Biochemist: The target is a Cro/CI family transcriptional regulator from Enterobacterales: MLKRDLISHFGTATAAAKALGVSKSTVSLWKEIVPWQYALLAEKQTDGALTFDSKSYDKTNESAA

The starting antibody Fv, with heavy (HC) and light (LC) chains each numbered sequentially, is: VH: QVQLVQSGAEVKKPGSSVKVSCKASGGSSTIYHIHWVRQAPGQGLEYLGMIFIGFGLTTYNEKFKGRVTITADKSTSTAYMELSSLRSEDTAVYYCARRDSGEKGISLAYWGQGTMVTVSS VL: DVVMTQSPLSLPVTLGQPASISCRSSQSLLTFRGDNLLYWFQQRPGQSPRRLIYKASNRDSGVPDRFSGSGSGTDFTLKISRVEAEDVGVYYCMQSSHLPPTFGQGTKLEIK

Computed backbone of the complex, before any changes:
Amino acid sequence: MLKRDLISHFGTATAAAKALGVSKSTVSLWKEIVPWQYALLAEKQTDGALTFDSKSYDKTNESAA
Amino acid sequence: QVQLVQSGAEVKKPGSSVKVSCKASGGSSTIYHIHWVRQAPGQGLEYLGMIFIGFGLTTYNEKFKGRVTITADKSTSTAYMELSSLRSEDTAVYYCARRDSGEKGISLAYWGQGTMVTVSS
Amino acid sequence: DVVMTQSPLSLPVTLGQPASISCRSSQSLLTFRGDNLLYWFQQRPGQSPRRLIYKASNRDSGVPDRFSGSGSGTDFTLKISRVEAEDVGVYYCMQSSHLPPTFGQGTKLEIK
């Protein structure tokens, strides 16, 4: 799950942080990828509009492509 | 076949609360999201919020946060929407809805029959 | 919130003639997945809404092929190639690309 997709869907980093039960600064510290635990939570909070993609968290698939 | 059956019409006084039920049956899963939408007489549609029946996880439209409470009973596949501090402006038909199991996002493929809530003035 | 604007709000049509309904959003509905999460609903008098179109252009099962959806980004259209008496009702667009989901004001289709 890309952090940019999360922020775009919730509207702001603050709204996304509030939905996930974390601080805005916590979200700001994430790189391009939402941590897998929060990706699973966001998928449930959005009825699948944001999806957990296991490929984003599986480094072996990058070499197989 | 997905079916959403709602509780019957209600007449309420201002300042009271109402609780509408939505029982889901059919489909390929017993664990899913139920969404709530309302429609004032002669008006358009307005989204209230949703619940994931499996964990009771809720997401609300911020416009209604503090007055709307959405709950579920997993054992009966029933969702509930409670609206408190009722005003005449809350007179509306209240719908539950859900997506098709093969879809993602808030797509509202299946709708309940609606529950008329009248707040007497 | 994303504002959804429908045009026209009232649409009188002669039986057998085409009808076209516009829906515009205040923000792009195109997701990074390449989908426009835009939906069209029909509400016949006294009934619950019925979904006609999902993801801008996909017709639901059991919806007649005279209904079609098109558009991307901020501009979307529902077309009825040949209006029938059973098509009378109010048509709504809805977006769910952004929370909360929001609806257009509705377009009342009537037979002249």
């Amino acid at each position: 799950m890309l952090k940019r997709d999360l922020i775009s869907h919730f509207g702001t980093a603050t709204a996304a942080a509030k939905a996930l039960g974390v601080s805005k600064s916590t979200v700001s510290l994430w790189k391009e990828i939402v941590p897998w635990q929060y990706a699973l939570l966001a998928e449930k909070q959005t009825d699948g509009a944001l999806t957990f993609d296991s490929k984003s968290y599986d480094k072996t698939n990058e070499s197989a492509a | 076949q997905v079916q959403l059956v709602q509780s019957g019409a209600e007449v309420k006084k201002p300042g009271s609360s109402v609780k509408v039920s939505c029982k889901a049956s059919g489909g390929s899963s017993t664990i899913y999201h139920i969404h709530w939408v309302r429609q004032a007489p002669g008006q358009g549609l307005e989204y209230l919020g949703m619940i994931f029946i499996g964990f009771g996880l809720t997401t609300y439209n911020e416009k209604f946060k503090g007055r709307v409470t959405i709950t579920a009973d997993k054992s009966t596949s029933t969702a509930y929407m409670e609206l408190s501090s009722l005003r005449s402006e809350d007179t509306a038909v209240y719908y539950c809805a859900r997506r098709d199991s093969g879809e993602k996002g808030i797509s509202l493929a299946y709708w309940g029959q609606g529950t008329m809530v009248t707040v007497s003035s | 919130d994303v504002v959804m604007t429908q045009s026209p709000l009232s649409l009188p049509v002669t039986l057998g003639q085409p009808a076209s309904i516009s829906c515009r959003s205040s923000q792009s509905l195109l997701t990074f997945r390449g989908d426009n999460l835009l939906y069209w609903f029909q509400q016949r008098p006294g009934q619950s809404p019925r979904r006609l179109i999902y993801k801008a252009s996909n017709r639901d099962s059991g919806v007649p092929d005279r209904f079609s959806g098109s558009g991307s980004g901020t501009d979307f259209t529902l077309k009825i190639s040949r209006v029938e008496a059973e098509d009378v009702g109010v048509y709504y667009c809805m977006q769910s690309s952004h929370l909360p989901p929001t609806f257009g004001q509705g377009t009342k289709l009537e037979i002249k």

Structural biologist: All the structures and binding effects here are computed predictions, not laboratory measurements.

Biochemist: The first mutant has HC Ile106 to Pro, at a position grazing target Thr46 and Asp47, and LC Phe32 to Tyr, against target Arg4 and Asp5. Before I order it, does it hurt binding?

Structural biologist: No, it's predicted to be essentially neutral, so the starting design stays. LC Tyr32 hydrogen-bonds to target Thr51, while HC Pro106 remains peripheral. HC Lys104 loses its packing against target Gly48, perhaps offsetting the new bonds.

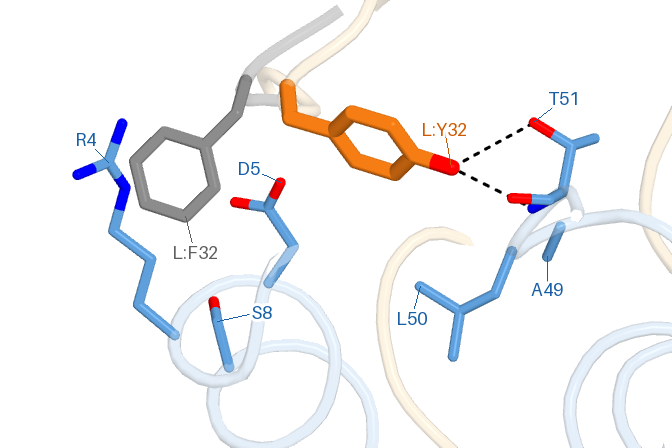
LC Phe32 (gray) to Tyr (orange), with target Arg4, Asp5, Leu50 and Thr51 in blue. Dashes in these pictures mark polar contacts in a single prediction; the discussion ignores those that don't recur across predictions.

Biochemist: HC Phe52 rests against target Lys44, and the LC Ser97 backbone hydrogen-bonds to target His9. Does HC Phe52 to Tyr with LC Ser97 to His raise, lower or preserve binding?

Structural biologist: It lowers predicted binding. No reliable complex emerges, so contacts can't tell us which substitution is responsible.

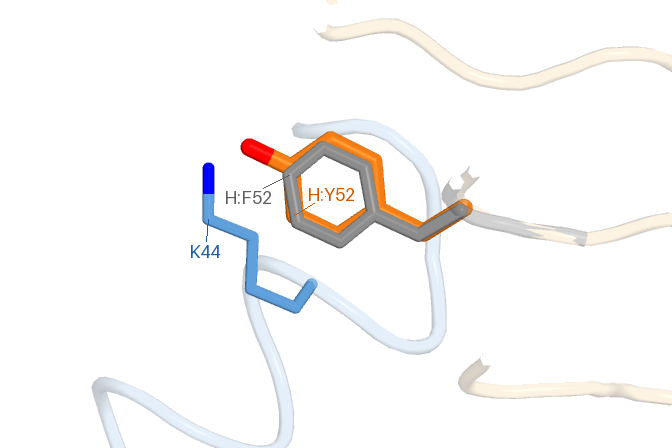
HC Phe52 to Tyr, overlaid on the earlier pose beside target Lys44.

Biochemist: HC His33 hydrogen-bonds to target Asp47 and the Lys44 backbone, and HC Met50 contacts target Thr46. Does binding rise after HC His33 to Asn and HC Met50 to Lys?

Structural biologist: No, it's predicted to fall, with no convincing placement. Asparagine may not bridge both partners, and lysine may bury a charge.

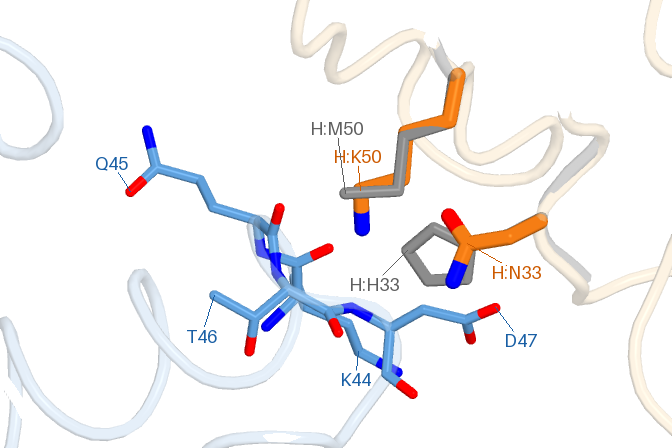
HC His33 to Asn and HC Met50 to Lys, overlaid on the earlier pose near target Lys44 through Asp47.

Biochemist: Take HC Leu57 to Phe, HC Arg99 to Gln and LC Arg33 to Tyr. The originals respectively touch target Leu41, Lys44 and Gln45, salt-bridge target Asp47, and graze target Thr51. Does this mutant outperform the best design so far?

Structural biologist: No, it underperforms in the prediction, and its position is uncertain. Removing the charge that pairs with target Asp47 is one plausible cause.

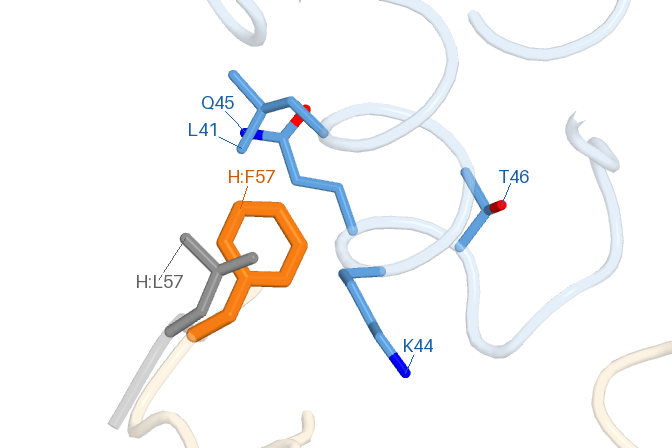
HC Leu57 to Phe, overlaid on the earlier pose near target Leu41, Lys44 and Gln45.

Biochemist: Now combine HC Phe52 to Tyr, by target Lys44, HC Ile106 to Pro, near target Thr46 and Asp47, and LC Leu99 to Phe, against target His9 and Phe10. Is that a weaker or stronger partner?

Structural biologist: Much stronger, the prediction suggests, and all three carry forward. Each keeps its partners, and HC Thr59 gains a hydrogen bond to target Gln45. LC Phe99 may fit the target's two rings better than leucine, though its contribution isn't isolated.

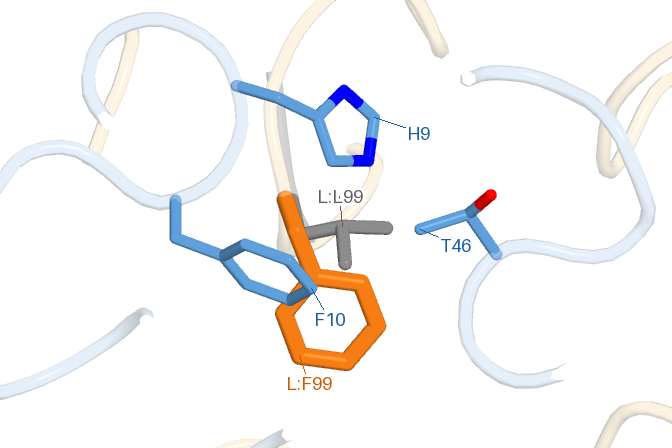
LC Leu99 to Phe, with target His9, Phe10 and Thr46.

Biochemist: HC His33 holds target Lys44 and Asp47, and LC His98 hydrogen-bonds to the target Ser8 backbone. Do HC His33 to Tyr and LC His98 to Gln make a poorer binder than the best design so far?

Structural biologist: Yes, a far poorer one by prediction, without a dependable pose. Tyrosine may be too large there, or glutamine may miss the backbone bond.

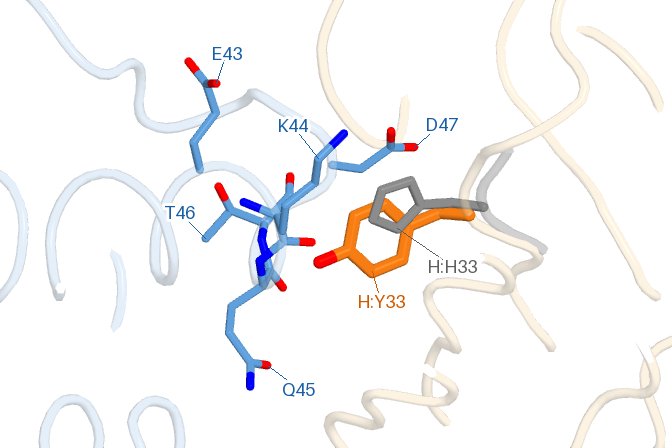
HC His33 to Tyr, overlaid on the earlier pose near target Lys44 and Asp47.

Biochemist: Suppose I order HC His33 to Pro, at that same site, with LC Phe99 to Leu, against target His9 and Phe10. Does binding suffer?

Structural biologist: Yes, predicted binding suffers badly, and no clear arrangement emerges. Proline lacks histidine's hydrogen-bonding groups and leucine lacks the ring, so both may contribute.

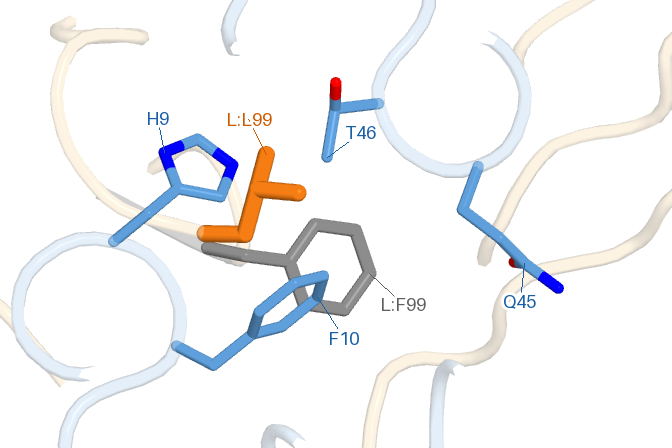
LC Phe99 to Leu, overlaid on the earlier pose near target His9 and Phe10.

Biochemist: HC Leu57 touches target Leu41, Lys44 and Gln45, while LC Phe32 now touches target Asp5 and Leu50. Does HC Leu57 to Thr with LC Phe32 to Tyr raise, lower or preserve binding?

Structural biologist: It raises computed binding, and both are kept. HC Thr57 touches only target Gln45. LC Tyr32 hydrogen-bonds to target Thr51, which LC Arg33 now leans against, and HC Lys65 no longer sits near the like-charged target Lys18. The hydroxyl may help, but it also appears in the neutral first mutant, so context or HC Thr57 probably matters.

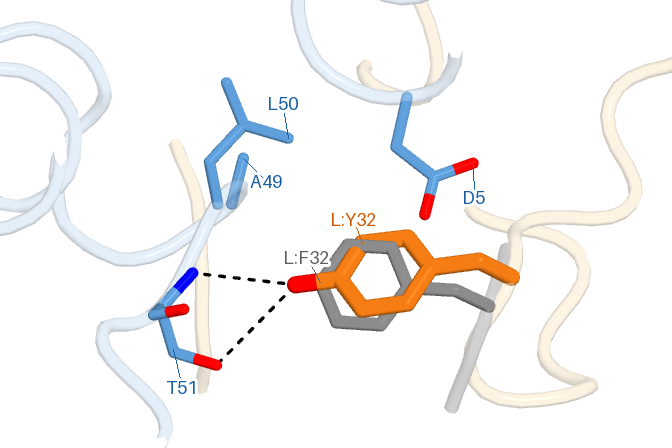
LC Phe32 to Tyr, with target Asp5, Leu50 and Thr51.

Biochemist: HC Thr59 hydrogen-bonds to the backbone and side chain of target Gln45, and LC Phe99 meets target His9 and Phe10. Does binding rise with HC Thr59 to Ser and LC Phe99 to Leu?

Structural biologist: No, it's predicted to fall sharply. LC Leu99 keeps the same partners, but HC Ser59 loses those bonds, HC Met50 leaves target Thr46, and HC Lys65 again approaches target Lys18. Both smaller side chains may loosen the fit.

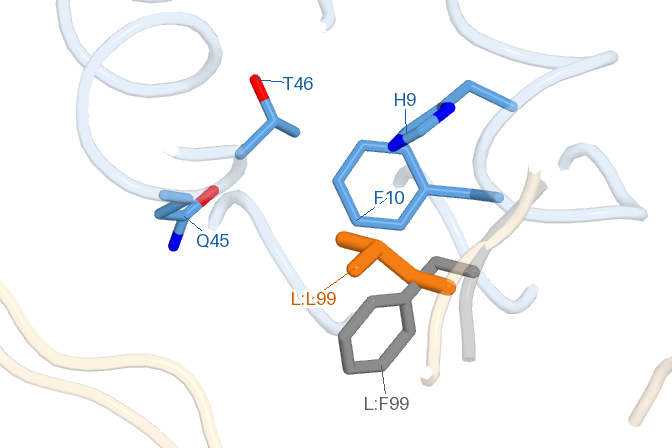
LC Phe99 to Leu, with target His9, Phe10, Gln45 and Thr46.

Biochemist: HC Tyr52 contacts target Lys44, HC Gly105 bonds backbone to backbone with target Asp47, and LC His98 bonds to target Ser8. Do HC Tyr52 to Arg, HC Gly105 to Leu and LC His98 to Trp together outperform the best design so far?

Structural biologist: No, they're predicted to underperform severely, with no trustworthy pose. Arginine might repel target Lys44, and the added bulk elsewhere could crowd the target's backbone.

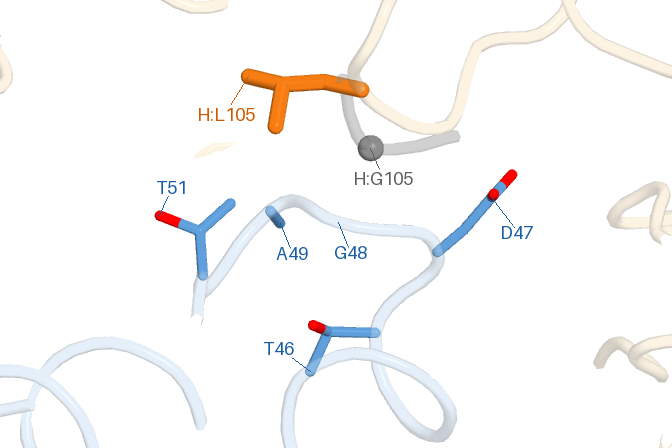
HC Gly105 to Leu, overlaid on the earlier pose near target Asp47, Gly48 and Ala49.

Biochemist: Consider HC Gly105 to Val, LC Arg33 to Ser and LC Ser97 to Ile. The originals hydrogen-bond to target Asp47, Thr51 and His9, respectively. Weaker or stronger?

Structural biologist: Much weaker, as modelled. LC Ile97 keeps its backbone bond, but the other two lose their hydrogen bonds, and HC Thr59 releases the target Gln45 backbone. Glycine may allow a close approach that valine prevents.

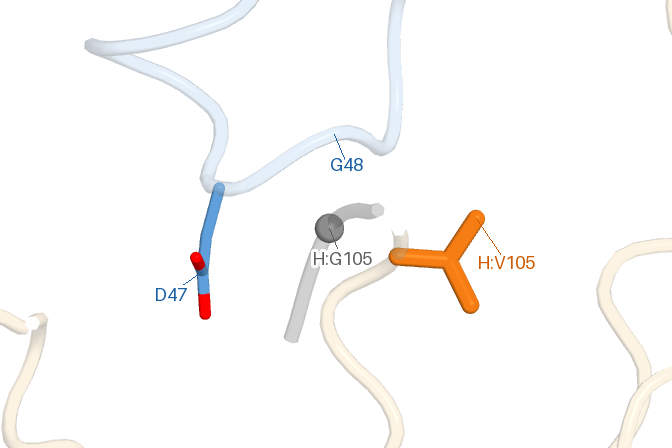
HC Gly105 to Val near target Asp47 and Gly48, with the old binder overlaid on the new pose.

Biochemist: HC Ile31 has no stable target contact, while HC Thr59 bonds to target Gln45. Before I order HC Ile31 to Asp with HC Thr59 to Asn, does the pair hurt binding?

Structural biologist: No, it's predicted to help, and both carry forward. HC Asp31 forms a salt bridge with target Lys44, HC Asn59 keeps the bond to the target Gln45 backbone, and HC Arg99 gains one to the target Asp47 backbone. These plausibly outweigh LC Phe99's lost packing against target His9.

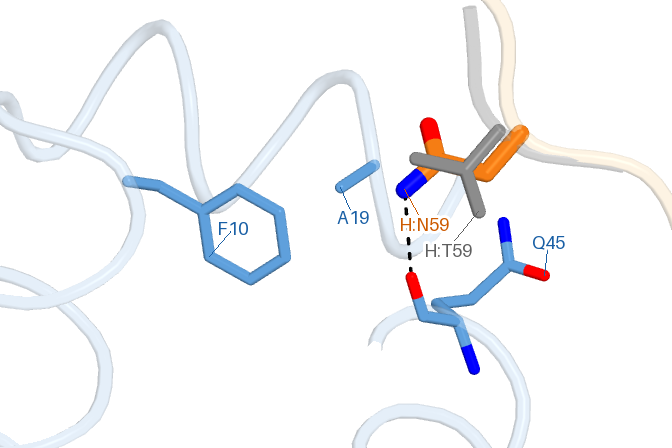
HC Thr59 to Asn, with target Phe10, Ala19 and Gln45.

Biochemist: HC Thr58 and HC Asn59 hydrogen-bond to target Gln45, and HC Arg99 pairs with target Asp47. Do HC Thr58 to Gln, HC Asn59 to Tyr and HC Arg99 to Lys raise, lower or preserve binding?

Structural biologist: They greatly lower expected binding. HC Lys99 retains the salt bridge and HC Tyr59 reaches target Phe10 and Ala19, but both bonds to target Gln45 disappear, which may be the main cost.

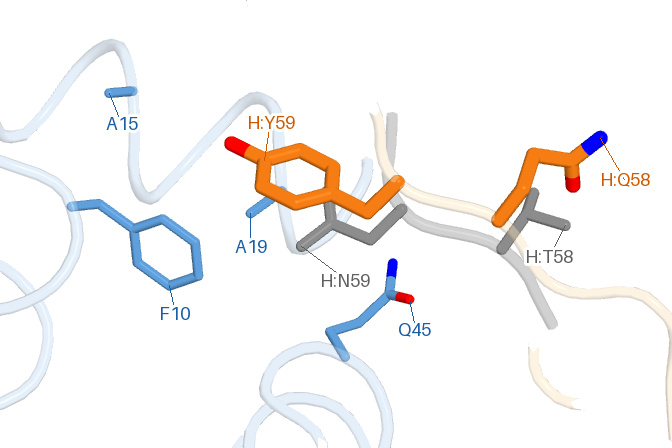
HC Asn59 to Tyr and HC Thr58 to Gln, with target Phe10, Ala19 and Gln45.

Biochemist: HC Lys104 touches target Thr51, while the HC Gly105 and LC Ser97 backbones bond to target Asp47 and His9, respectively. Does binding rise after HC Lys104 to Ser, HC Gly105 to Lys and LC Ser97 to Tyr?

Structural biologist: No, it falls in the prediction. The binder shifts and LC Tyr97 gains contacts with target Asp5 and Ser8, but both altered HC residues disengage and bonds to target Gln45 break. The gains apparently don't cover the losses.

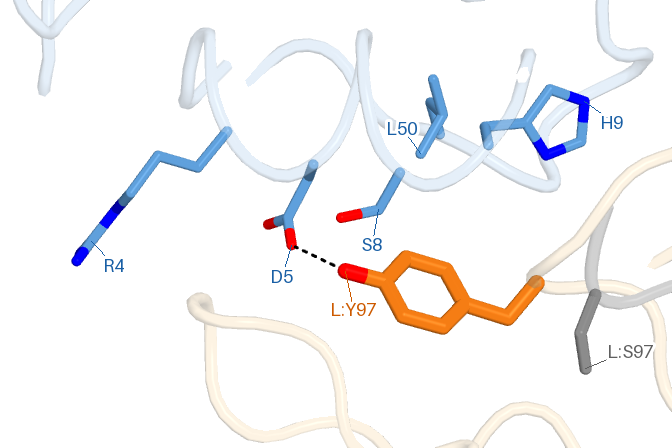
LC Ser97 to Tyr, with target Asp5, Ser8 and His9.

Biochemist: The HC Thr58 backbone bonds to target Gln45, and LC Arg33 to target Ala49 and Thr51. Does HC Thr58 to Leu with LC Arg33 to Leu outperform the best design so far?

Structural biologist: No, it's predicted to underperform. HC Leu58 preserves the backbone bond, so the likelier cause is LC Leu33, whose nonpolar side chain can't replace arginine's hydrogen bonds.

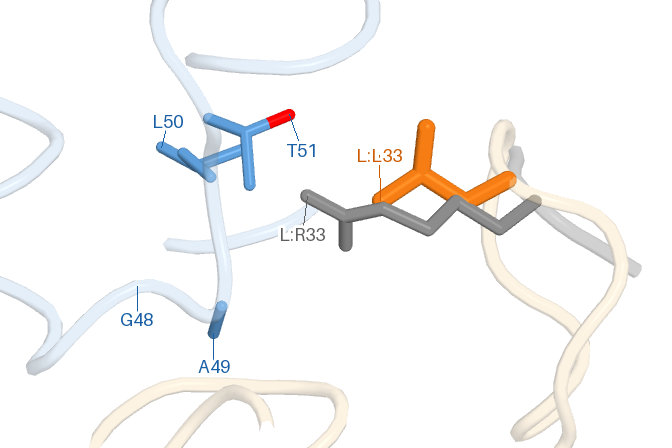
LC Arg33 to Leu, with target Ala49 and Thr51.

Biochemist: Which design ranks highest overall?

Structural biologist: The one carrying HC Asp31, Tyr52, Thr57, Asn59 and Pro106, with LC Tyr32 and Phe99. It has a confidently modelled interface and is predicted to bind far better than the start: VH: QVQLVQSGAEVKKPGSSVKVSCKASGGSSTDYHIHWVRQAPGQGLEYLGMIYIGFGTTNYNEKFKGRVTITADKSTSTAYMELSSLRSEDTAVYYCARRDSGEKGPSLAYWGQGTMVTVSS VL: DVVMTQSPLSLPVTLGQPASISCRSSQSLLTYRGDNLLYWFQQRPGQSPRRLIYKASNRDSGVPDRFSGSGSGTDFTLKISRVEAEDVGVYYCMQSSHFPPTFGQGTKLEIK

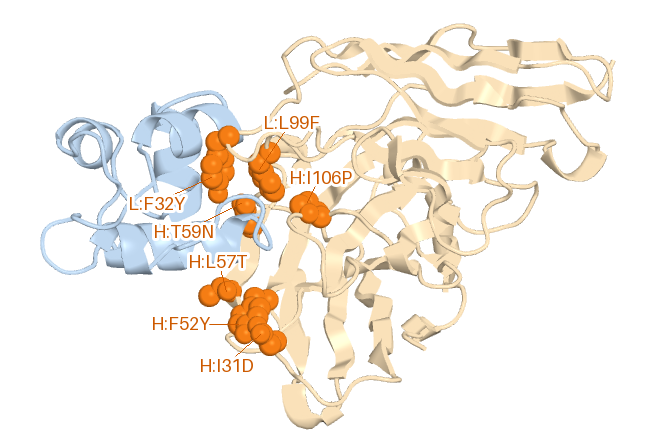
The final complex, with the target pale blue, the binder pale orange and side chains that differ from the start as orange spheres.

Biochemist: So what does this target want from a binder?

Structural biologist: The predictions favor a polar grip on target Lys44 through Asp47. HC His33, His35 and Arg99 surround target Asp47 with hydrogen bonds and positive charge, while HC Gly105 meets its backbone. Target Lys44 takes acidic HC Asp31 and aromatic HC Tyr52. Target Gln45 takes hydrogen bonds from HC Asn59 and the HC Thr58 backbone, with nonpolar HC Met50 alongside.

They also favor aromatic LC Phe99 against target Phe10, LC Ser97 and His98 bonding to target His9 and Ser8, and hydrogen-bonding LC Tyr32 and Arg33 at target Thr51.

The substitutions come in groups, so individual preferences remain inferences. Still, the predictions argue against replacing HC His33, adding bulk at HC Gly105, returning LC Phe99 to leucine, or trading the bonds to target Gln45 for packing elsewhere.